# A nanobody against a Campylobacterota type II secretion system protein

Target sequence: MHRQAILTQLGYSVSENTIAQLERVIANTVGFEHIEKHLITLHDALKPLHSFVALSSNKDYFKIKNEAHGDELIDEVNAIIAKWAEKYKVTLEKVPNKHTYYVIAYK

Starting nanobody, numbered sequentially: QLQLVESGGGLVQAGGSLRLSCTASGSTNAFGWFRQGPGKEREFVAVIEGVGSHTYYVDSVKGRFTISRDNAKNTLYLQMNSLKSEDTAVYYCAANRIEGGRWHTYWGKGTRVTVSS

In silico complex, binder last:
């Protein structure tokens, strides 16, 4: 697994700090080797909808951020994320009162 | 290779309690519990981080199950209280570990929990 490639594909600068952050996040994600490809594909699919995958330093998990413009599009992106998680057997935890999801584990 | 051995499963009446254990043959990163009920796909139950103190639970067990770990013993626990018939499953522990620059997920063989009325 190539850390620089993952960071670049998610729109991060490659540095000692971002590599260390990515390593902590991967370490916490049970079954990440089964999720990695699908997470990158989701990131690319969400970009036109102002939404994306990011690294969370607070909890050291990947997060999916739905920042779509308008209530209808927000609902549509939430549905895309839910369907993606069901299809690829990914456990998500939704942040209360936000359209943000932590990527917890492969099931 | 990391070995994971679960124990503590058994037959218990609804409303009862069980404590599951999983002993690893070495250190781990994230450590978690999964379960597979009759005729169902395996589902996530709970996970605890290797560094830090964060825990996560599936909604159906929140408030009833508690995950913990004893790093000195390389052991993961799941305290299951207020058990319901729908908790009947084979419970598996799983762990992440980096080896030679690659991340691997290791699984135990499972321990059976049967909740009867």
């Amino acid at each position: 697994m190539h850390r620089q490639a993952i960071l670049t594909q998610l729109g991060y600068s490659v540095s000692e700090n971002t590599i260390a952050q990515l390593e902590r996040v991967i370490a916490n994600t049970v079954g990440f080797e089964h999720i990695e490809k699908h997470l990158i594909t989701l990131h690319d699919a969400l970009k036109p909808l102002h939404s994306f995958v990011a690294l969370s330093s607070n909890k050291d998990y990947f997060k999916i951020k739905n920042e779509a413009h308008g209530d209808e599009l927000i609902d549509e992106v939430n549905a895309i994320i839910a369907k993606w998680a069901e299809k690829y057997k990914v456990t998500l935890e939704k942040v209360p009162n936000k359209h943000t999801y932590y990527v917890i584990a492969y099931k | 290779q990391l070995q994971l051995v679960e124990s503590g499963g058994g037959l218990v009446q609804a409303g009862g309690s069980l404590r599951l254990s999983c002993t690893a043959s070495g250190s781990t990163n994230a450590f978690g519990w999964f379960r597979q009920g009759p005729g169902k796909e395996r589902e996530f139950v709970a996970v605890i981080e290797g560094v830090g103190s964060h825990t996560y639970y599936v909604d159906s067990v929140k408030g009833r199950f508690t995950i913990s770990r004893d790093n000195a013993k390389n052991t993961l626990y799941l305290q299951m209280n207020s058990l319901k018939s729908e908790d009947t499953a084979v419970y598996y522990c799983a762990a992440n570990r980096i080896e030679g620059g690659r991340w691997h997920t290791y699984w135990g063989k499972g321990t059976r929990v049967t909740v009867s009325s």

All structures and binding outcomes here are computed predictions, not measurements.

## The CDR loops and the target surface around N28

Step 1 makes N29Y and W103Y in the binder. N29 rests against target A27, while W103 hydrogen-bonds to target E23 and lies on I26 and A27. Relative to the starting design, the pair does not appreciably alter the predicted association, so the start remains the running best. Y29 still meets target A27, and Y103 touches target H2, R3 and I26, perhaps offsetting the lost bond.

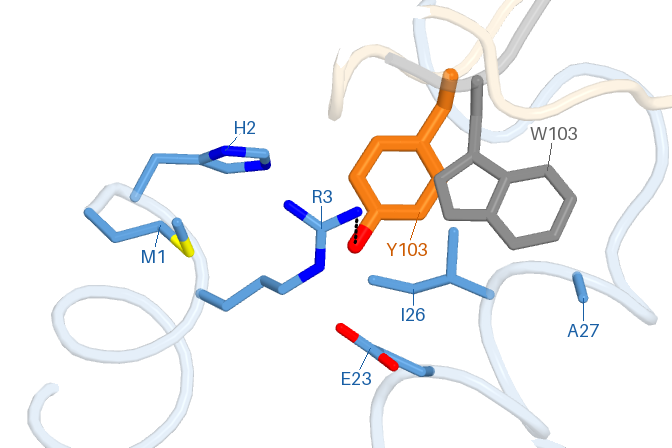
W103Y near target H2, R3, E23, I26 and A27, with the old side chain gray, the new one orange and target residues blue. Throughout, dashed lines are the polar contacts of just the one model drawn; a bond that most other predictions lack is treated as absent in the text.

Step 2 combines A30Y with W103H. Binder A30 shares a backbone-to-backbone hydrogen bond with target A27 and touches N28, near the patch that binder W103 covers. This form of the binder is predicted to grip the target far less tightly. It cannot be placed reliably, so its contacts are unknown. Tyrosine may crowd the close backbone approach, though the histidine could also be responsible.

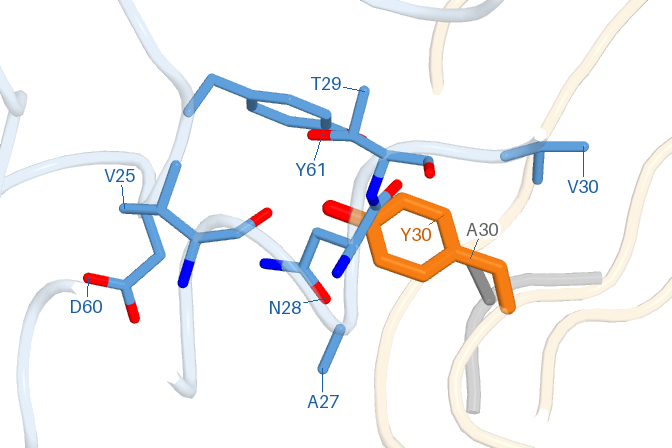
A30Y, laid onto the earlier design's pose, near target A27, N28 and Y61.

Step 3 tries E49L and T105N. Binder E49 lies against target N28 and Y61, and binder T105 hydrogen-bonds to target G31 and E33. According to the structural model, the pair sharply decreases binding. No dependable complex emerges. Asparagine may fit poorly where the threonine hydroxyl meets the target's backbone, but the two mutations cannot be separated.

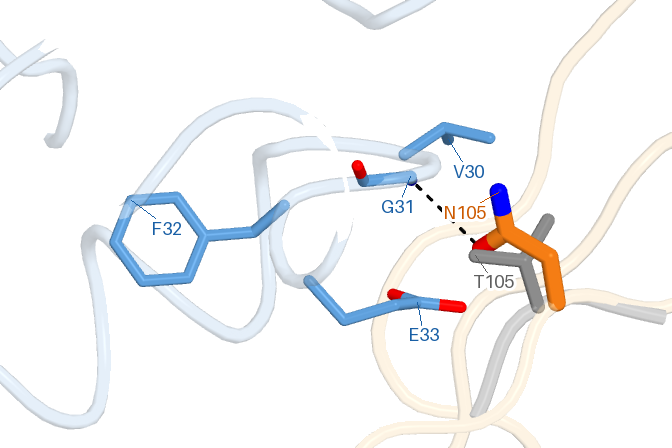
T105N beside target V30, G31, F32 and E33.

Step 4 makes E49S, V51D and H54T. Binder E49 touches target N28 and Y61, binder V51 has no lasting contact, and binder H54 grazes target N58. In the prediction, this variant looks like a far better binder, and it becomes the running best.

The new residues do little directly: S49 brushes target N28, T54 brushes target Y61, and D51 has no regular partner. Elsewhere, binder K62 gains a salt bridge to target E93, although binder D59 also nears that like charge, and binder I98 reaches target I26. Binder W103 leaves target E23 and A27, and binder N96 loses its bond to target G31. The smaller side chains may let the nanobody settle differently, but no single mutation can take the credit.

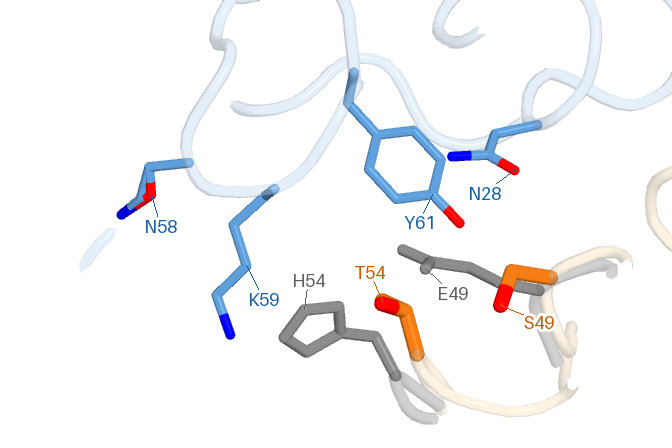
E49S and H54T with target N28, N58, K59 and Y61.

## CDR3, from target G31 to R3

Step 5 is T105K. The threonine sits on target G31 and hydrogen-bonds to its backbone, and it bonds to target E33 through both side chain and backbone. In the calculations, the mutation appears to compromise binding severely. Lysine keeps the backbone bond to target E33, lies along V30 and G31 and reaches the backbone of Y106, but both hydroxyl bonds vanish. Binder I98 also leaves target I26 and A27. The site seems to suit a short polar side chain.

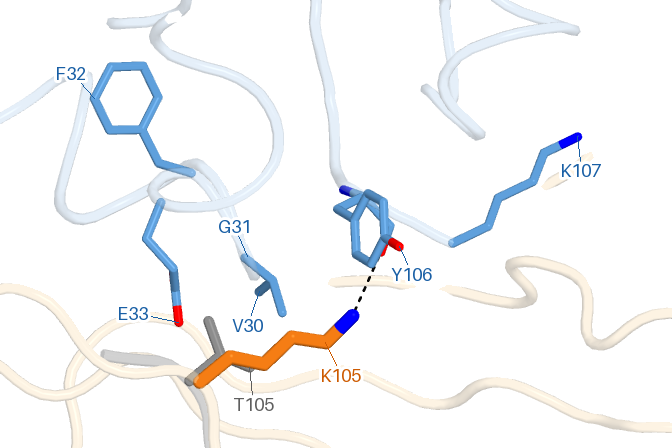
T105K among target V30, G31, E33 and Y106.

Step 6 is G101Q, at a glycine that only skims target R3. Relative to the running best, it strengthens the predicted association and is carried forward. Q101 hydrogen-bonds to target R3, as does the backbone of binder G100, and binder W103 gains a bond to target E36. Arginine offers several hydrogen-bond donors, and the gain probably comes from the loop as a whole engaging it better.

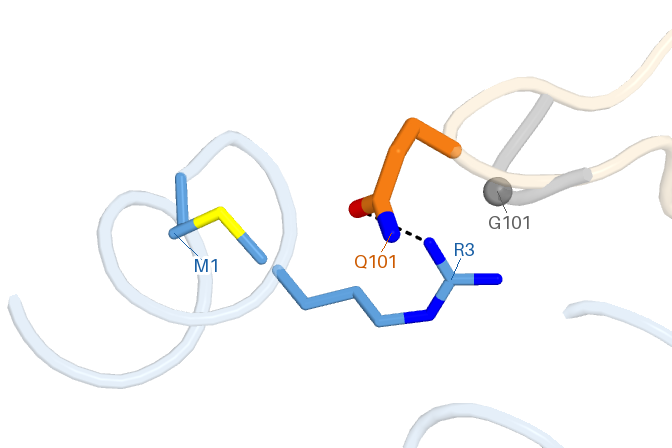
G101Q with target M1 and R3.

Step 7 makes I98D and Q101D. Binder I98 covers target E23, I26 and A27, and binder Q101 bonds to target R3. This form is expected to hold the target much less tightly. Both aspartates merely graze that arginine, and binder W103 loses target H2, I6 and F32. Putting a charge on a largely nonpolar patch beside a glutamate is a plausible cause, though neither mutation is tested alone.

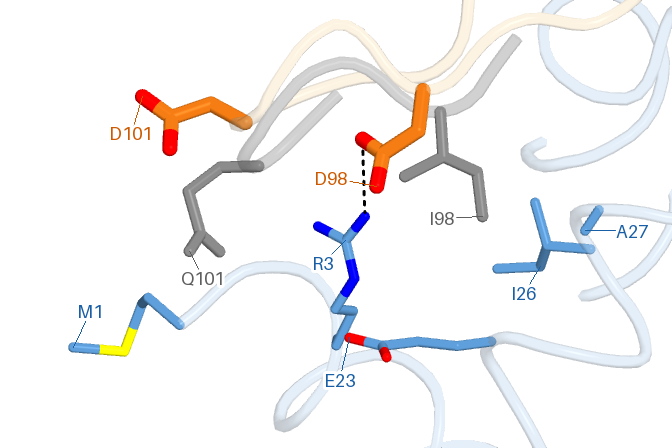
I98D and Q101D near target R3, E23, I26 and A27.

## CDR1, CDR3 and the helix end at target A27

Step 8 pairs N29S with N96L. Binder N29 touches target A27, while binder N96 hydrogen-bonds to the backbone of target I26, A27 and T29 and leans on V30. According to the model, the pair decreases binding. S29 adds a bond to the backbone of target A27, but L96 only rests against that residue, and binder I98 loses target I26. Leucine cannot replace the amide's bonds and may be an awkward shape here.

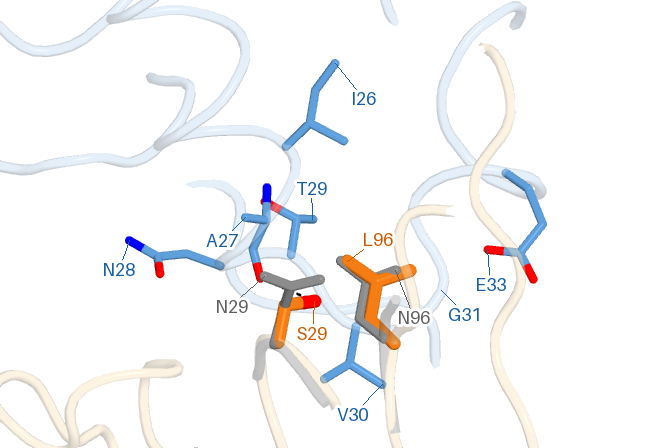
N96L and N29S along target I26, A27, T29 and V30.

Step 9 is R102H, at a binder residue with no consistent target contact. The modelled variant looks like neither a better nor a worse binder than the running best, and it is not kept. Histidine finds no partner either, which probably explains the indifference.

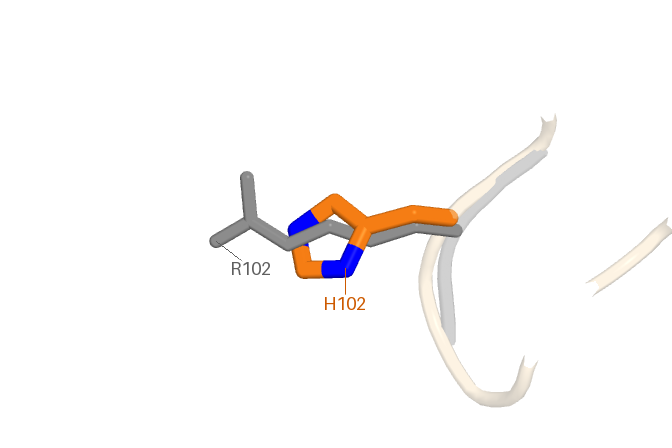
R102H, with no target residue close enough to draw.

Step 10 is A30I, at the alanine that pairs with the backbone of target A27 and touches N28. In the prediction, it appears to compromise binding heavily. The nanobody has no trustworthy placement on the target. As a lone mutation, it suggests that a bulky, branched side chain cannot fit where the two backbones meet.

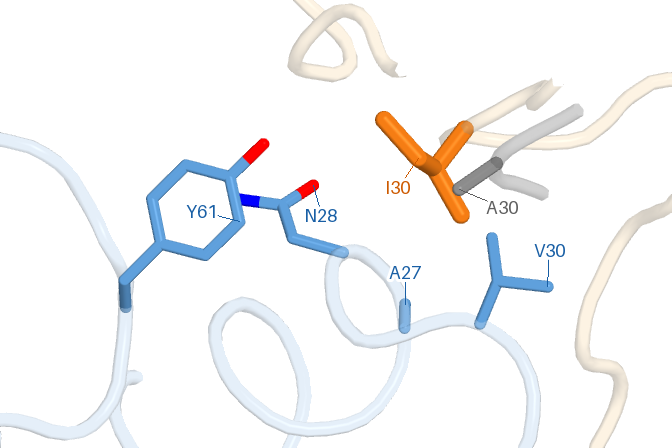
A30I near target A27, N28, V30 and Y61.

Step 11 makes A30V, N96D and T105I. All three original residues hydrogen-bond to the target's backbone between I26 and G31. Relative to the running best, the trio greatly weakens the predicted association. No credible arrangement is found, and any of the three could contribute: valine adds bulk, aspartate cannot donate bonds to carbonyls, and isoleucine lacks the hydroxyl.

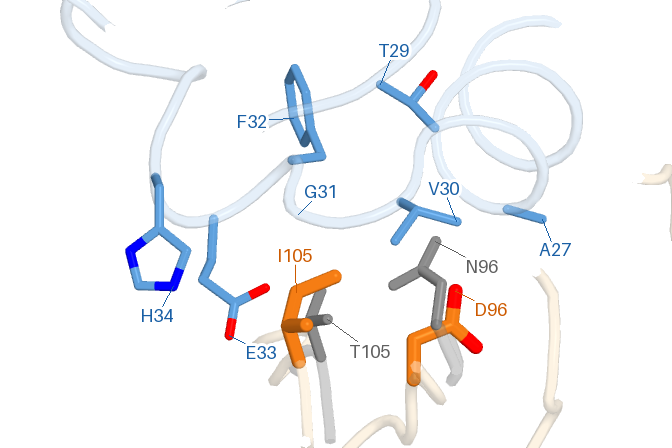
T105I and N96D, laid onto the earlier design's pose, near target A27, T29, G31 and E33.

## The CDR3 tip and the target's N-terminus

Step 12 tries I98F and Q101D, replacing the isoleucine on target E23, I26 and A27 and the glutamine bonded to target R3. This form is predicted to grip far less tightly. Neither new residue keeps a steady contact, binder G100 loses its bond to target R3, and binder W103 slips off target H2 and R3. The phenyl ring may be too large for the site, displacing the loop.

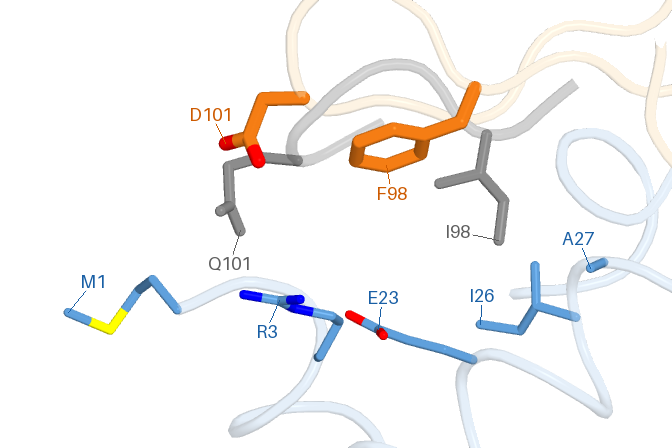
I98F and Q101D with target R3, E23, I26 and A27.

Step 13 combines N96S with Q101D. The asparagine bonds to the backbone of target I26, A27 and T29, and the glutamine to target R3. According to the model, binding is essentially unaffected, and the running best stands. S96 keeps only the bond to target A27, while D101 forms a salt bridge with target R3 and a backbone bond to H2. A gain may be masking a loss. Tolerance of D101 here also points to position 98 as the likelier problem in steps 7 and 12.

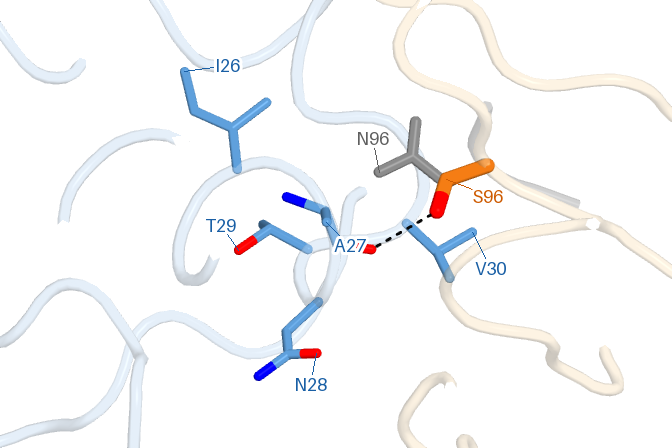
N96S beside target I26, A27, T29 and V30.

Step 14 is G100N, at the glycine whose backbone bonds to target R3. The computed variant looks like a much worse binder than the running best. N100 makes no stable contact, and the bonds from binder Q101 to target R3 and from binder W103 to target E36 disappear. Glycine probably permits a turn or close fit that positions the rest of the loop.

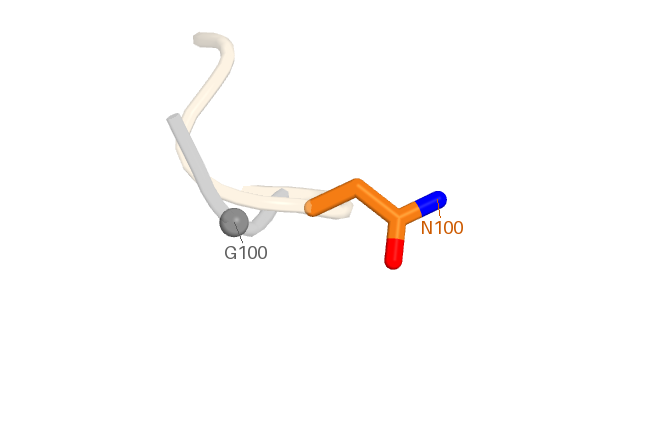
G100N, with no target residue near enough to show.

Step 15 makes N96F, Q101M and W103M. The two amides bond to the target's helix end and to R3, respectively, while the tryptophan nestles among target H2, R3, I6, I26, F32 and E33 and bonds to E36. In the calculations, the set appears to compromise binding drastically. The complex is too uncertain to read. Removing hydrogen-bonding groups at all three sites while adding a ring at 96 may be more than the loop can absorb.

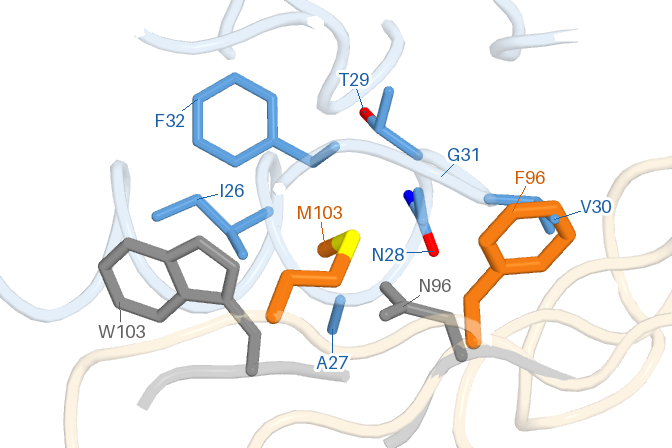
W103M and N96F, laid onto the earlier design's pose, near target I26, A27, V30 and F32.

Step 16 makes W103E and H104E. Binder W103 fills the site between target R3, I26 and F32, whereas binder H104 hardly reaches target E33. Relative to the running best, the pair weakens the predicted association. E103 forms a salt bridge with target R3 and still touches I26 and F32, but it sits near the like charge of target E36. Binder G100 and Q101 lose their bonds to the arginine. The salt bridge seems not to repay those losses and the missing ring.

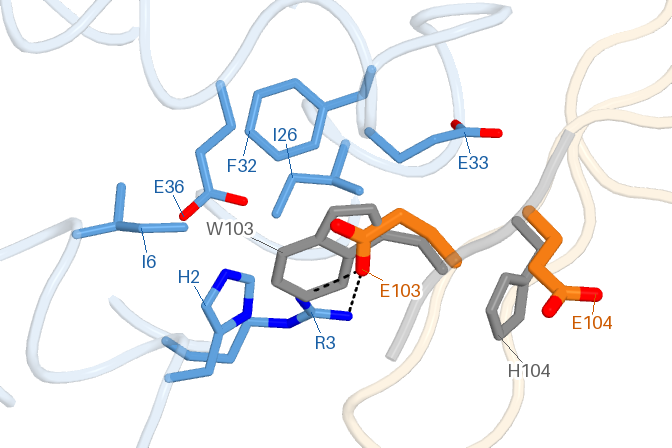
W103E and H104E among target R3, I26, F32, E33 and E36.

## The target's strands and the surface around V30 and F32

Step 17 pairs Y56H with N96T. Binder Y56 lies on target Y61, E93 and I104, and binder N96 bonds to the backbone around target A27. This form is expected to grip about as tightly, and it is not kept. H56 retains the same neighbours and adds a hydrogen bond to target E93, while T96 makes only glancing contacts and binder I98 loses target I26. The effects may cancel, or both may be small.

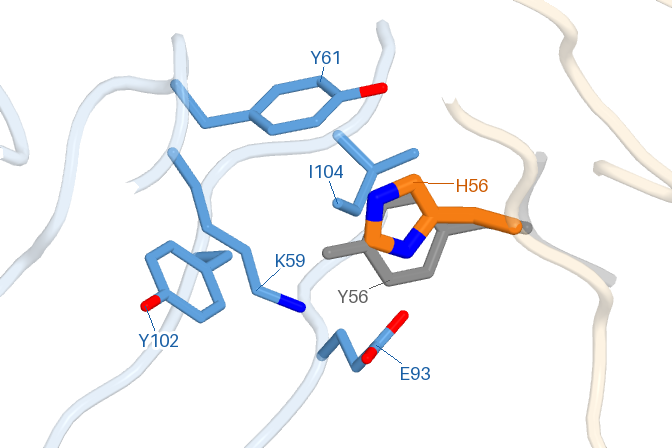
Y56H against target Y61, E93 and I104.

Step 18 makes F31M and W103Y. Binder F31 brushes target V30, and binder W103 occupies its site by target I26 and F32, bonded to E36. According to the model, the pair increases binding, and it becomes the running best. M31 still only grazes target V30. Y103 keeps target R3, I26, F32, E33 and the E36 bond but gives up H2 and I6, and binder Q101 now bonds to target R3 through its backbone instead of its side chain.

These contacts do not clearly explain the gain. W103Y was part of a neutral pair in step 1, so the methionine, the changed background or both may matter.

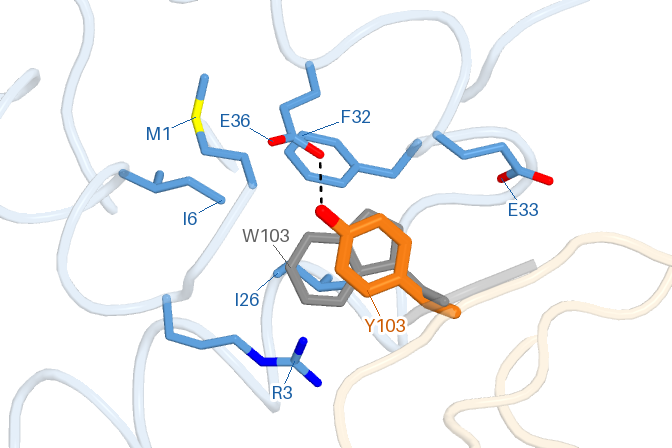
W103Y with target R3, I26, F32, E33 and E36.

Step 19 tries N96I and R102G. Binder N96 bonds to the target's helix end and touches V30, and binder R102 now skims target R3. The modelled variant looks neither better nor worse than the running best, which stays. I96 rests on target I26, T29 and V30, while binder G100 and Y103 lose their contacts with target R3. Nonpolar contact may stand in for the asparagine's bonds.

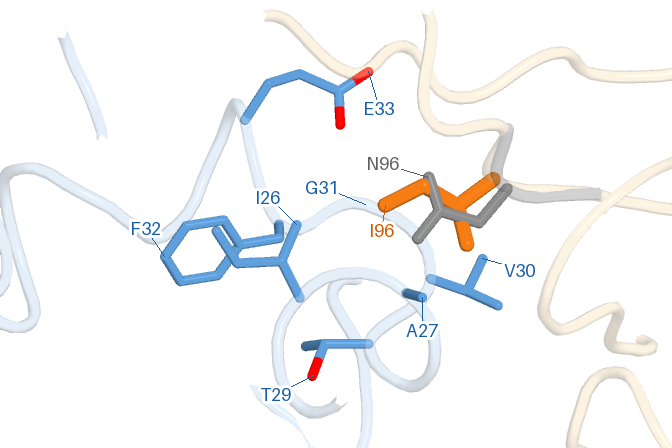
N96I beside target I26, T29, V30 and G31.

## The whole interface

The best design overall comes from step 18 and carries F31M, E49S, V51D, H54T, G101Q and W103Y. It is predicted to bind far better than the start, with a confidently modelled interface.

Final sequence: QLQLVESGGGLVQAGGSLRLSCTASGSTNAMGWFRQGPGKEREFVAVISGDGSTTYYVDSVKGRFTISRDNAKNTLYLQMNSLKSEDTAVYYCAANRIEGQRYHTYWGKGTRVTVSS

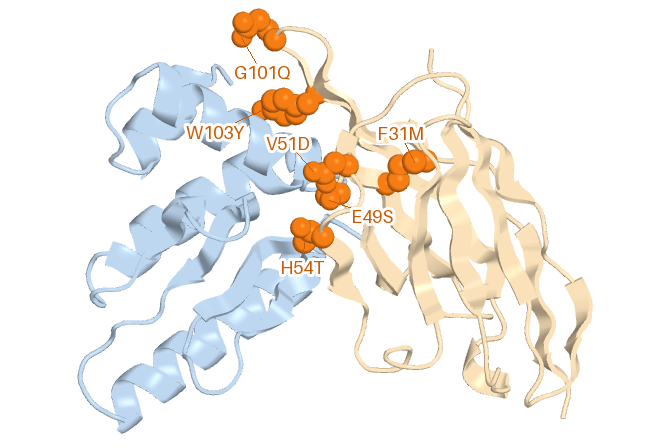
The final complex, with the target pale blue, the binder pale orange and side chains that differ from the start as orange spheres.

The predictions favor compact binder residues along the target's backbone from I26 to E33: alanine at 30 and threonine at 105. Position 96 is more forgiving. Asparagine bonds well there, yet serine, threonine and isoleucine each appear in neutral pairs, while leucine appears in a weaker one.

At the CDR3 tip, they favor isoleucine at 98, glycine at 100, a polar partner for target R3 at 101, and at 103 an aromatic ring able to hydrogen-bond to target E36. Position 102 seems to matter little.

On the target's strands, the favored design places binder F44 and Y56 against target I104 and binder K62 opposite target E93. Binder F34 meets target V30 and K107, and binder E41 pairs with target K89. Of these binder positions, only 56 is varied. Binder S49, D51 and T54 are favored as a group, as are M31 and Y103.

The predictions argue against bulk at binder position 30, lysine at 105 and asparagine at 100, and, less directly, against a charge or ring at 98 and loss of the large aromatic side chain at 103.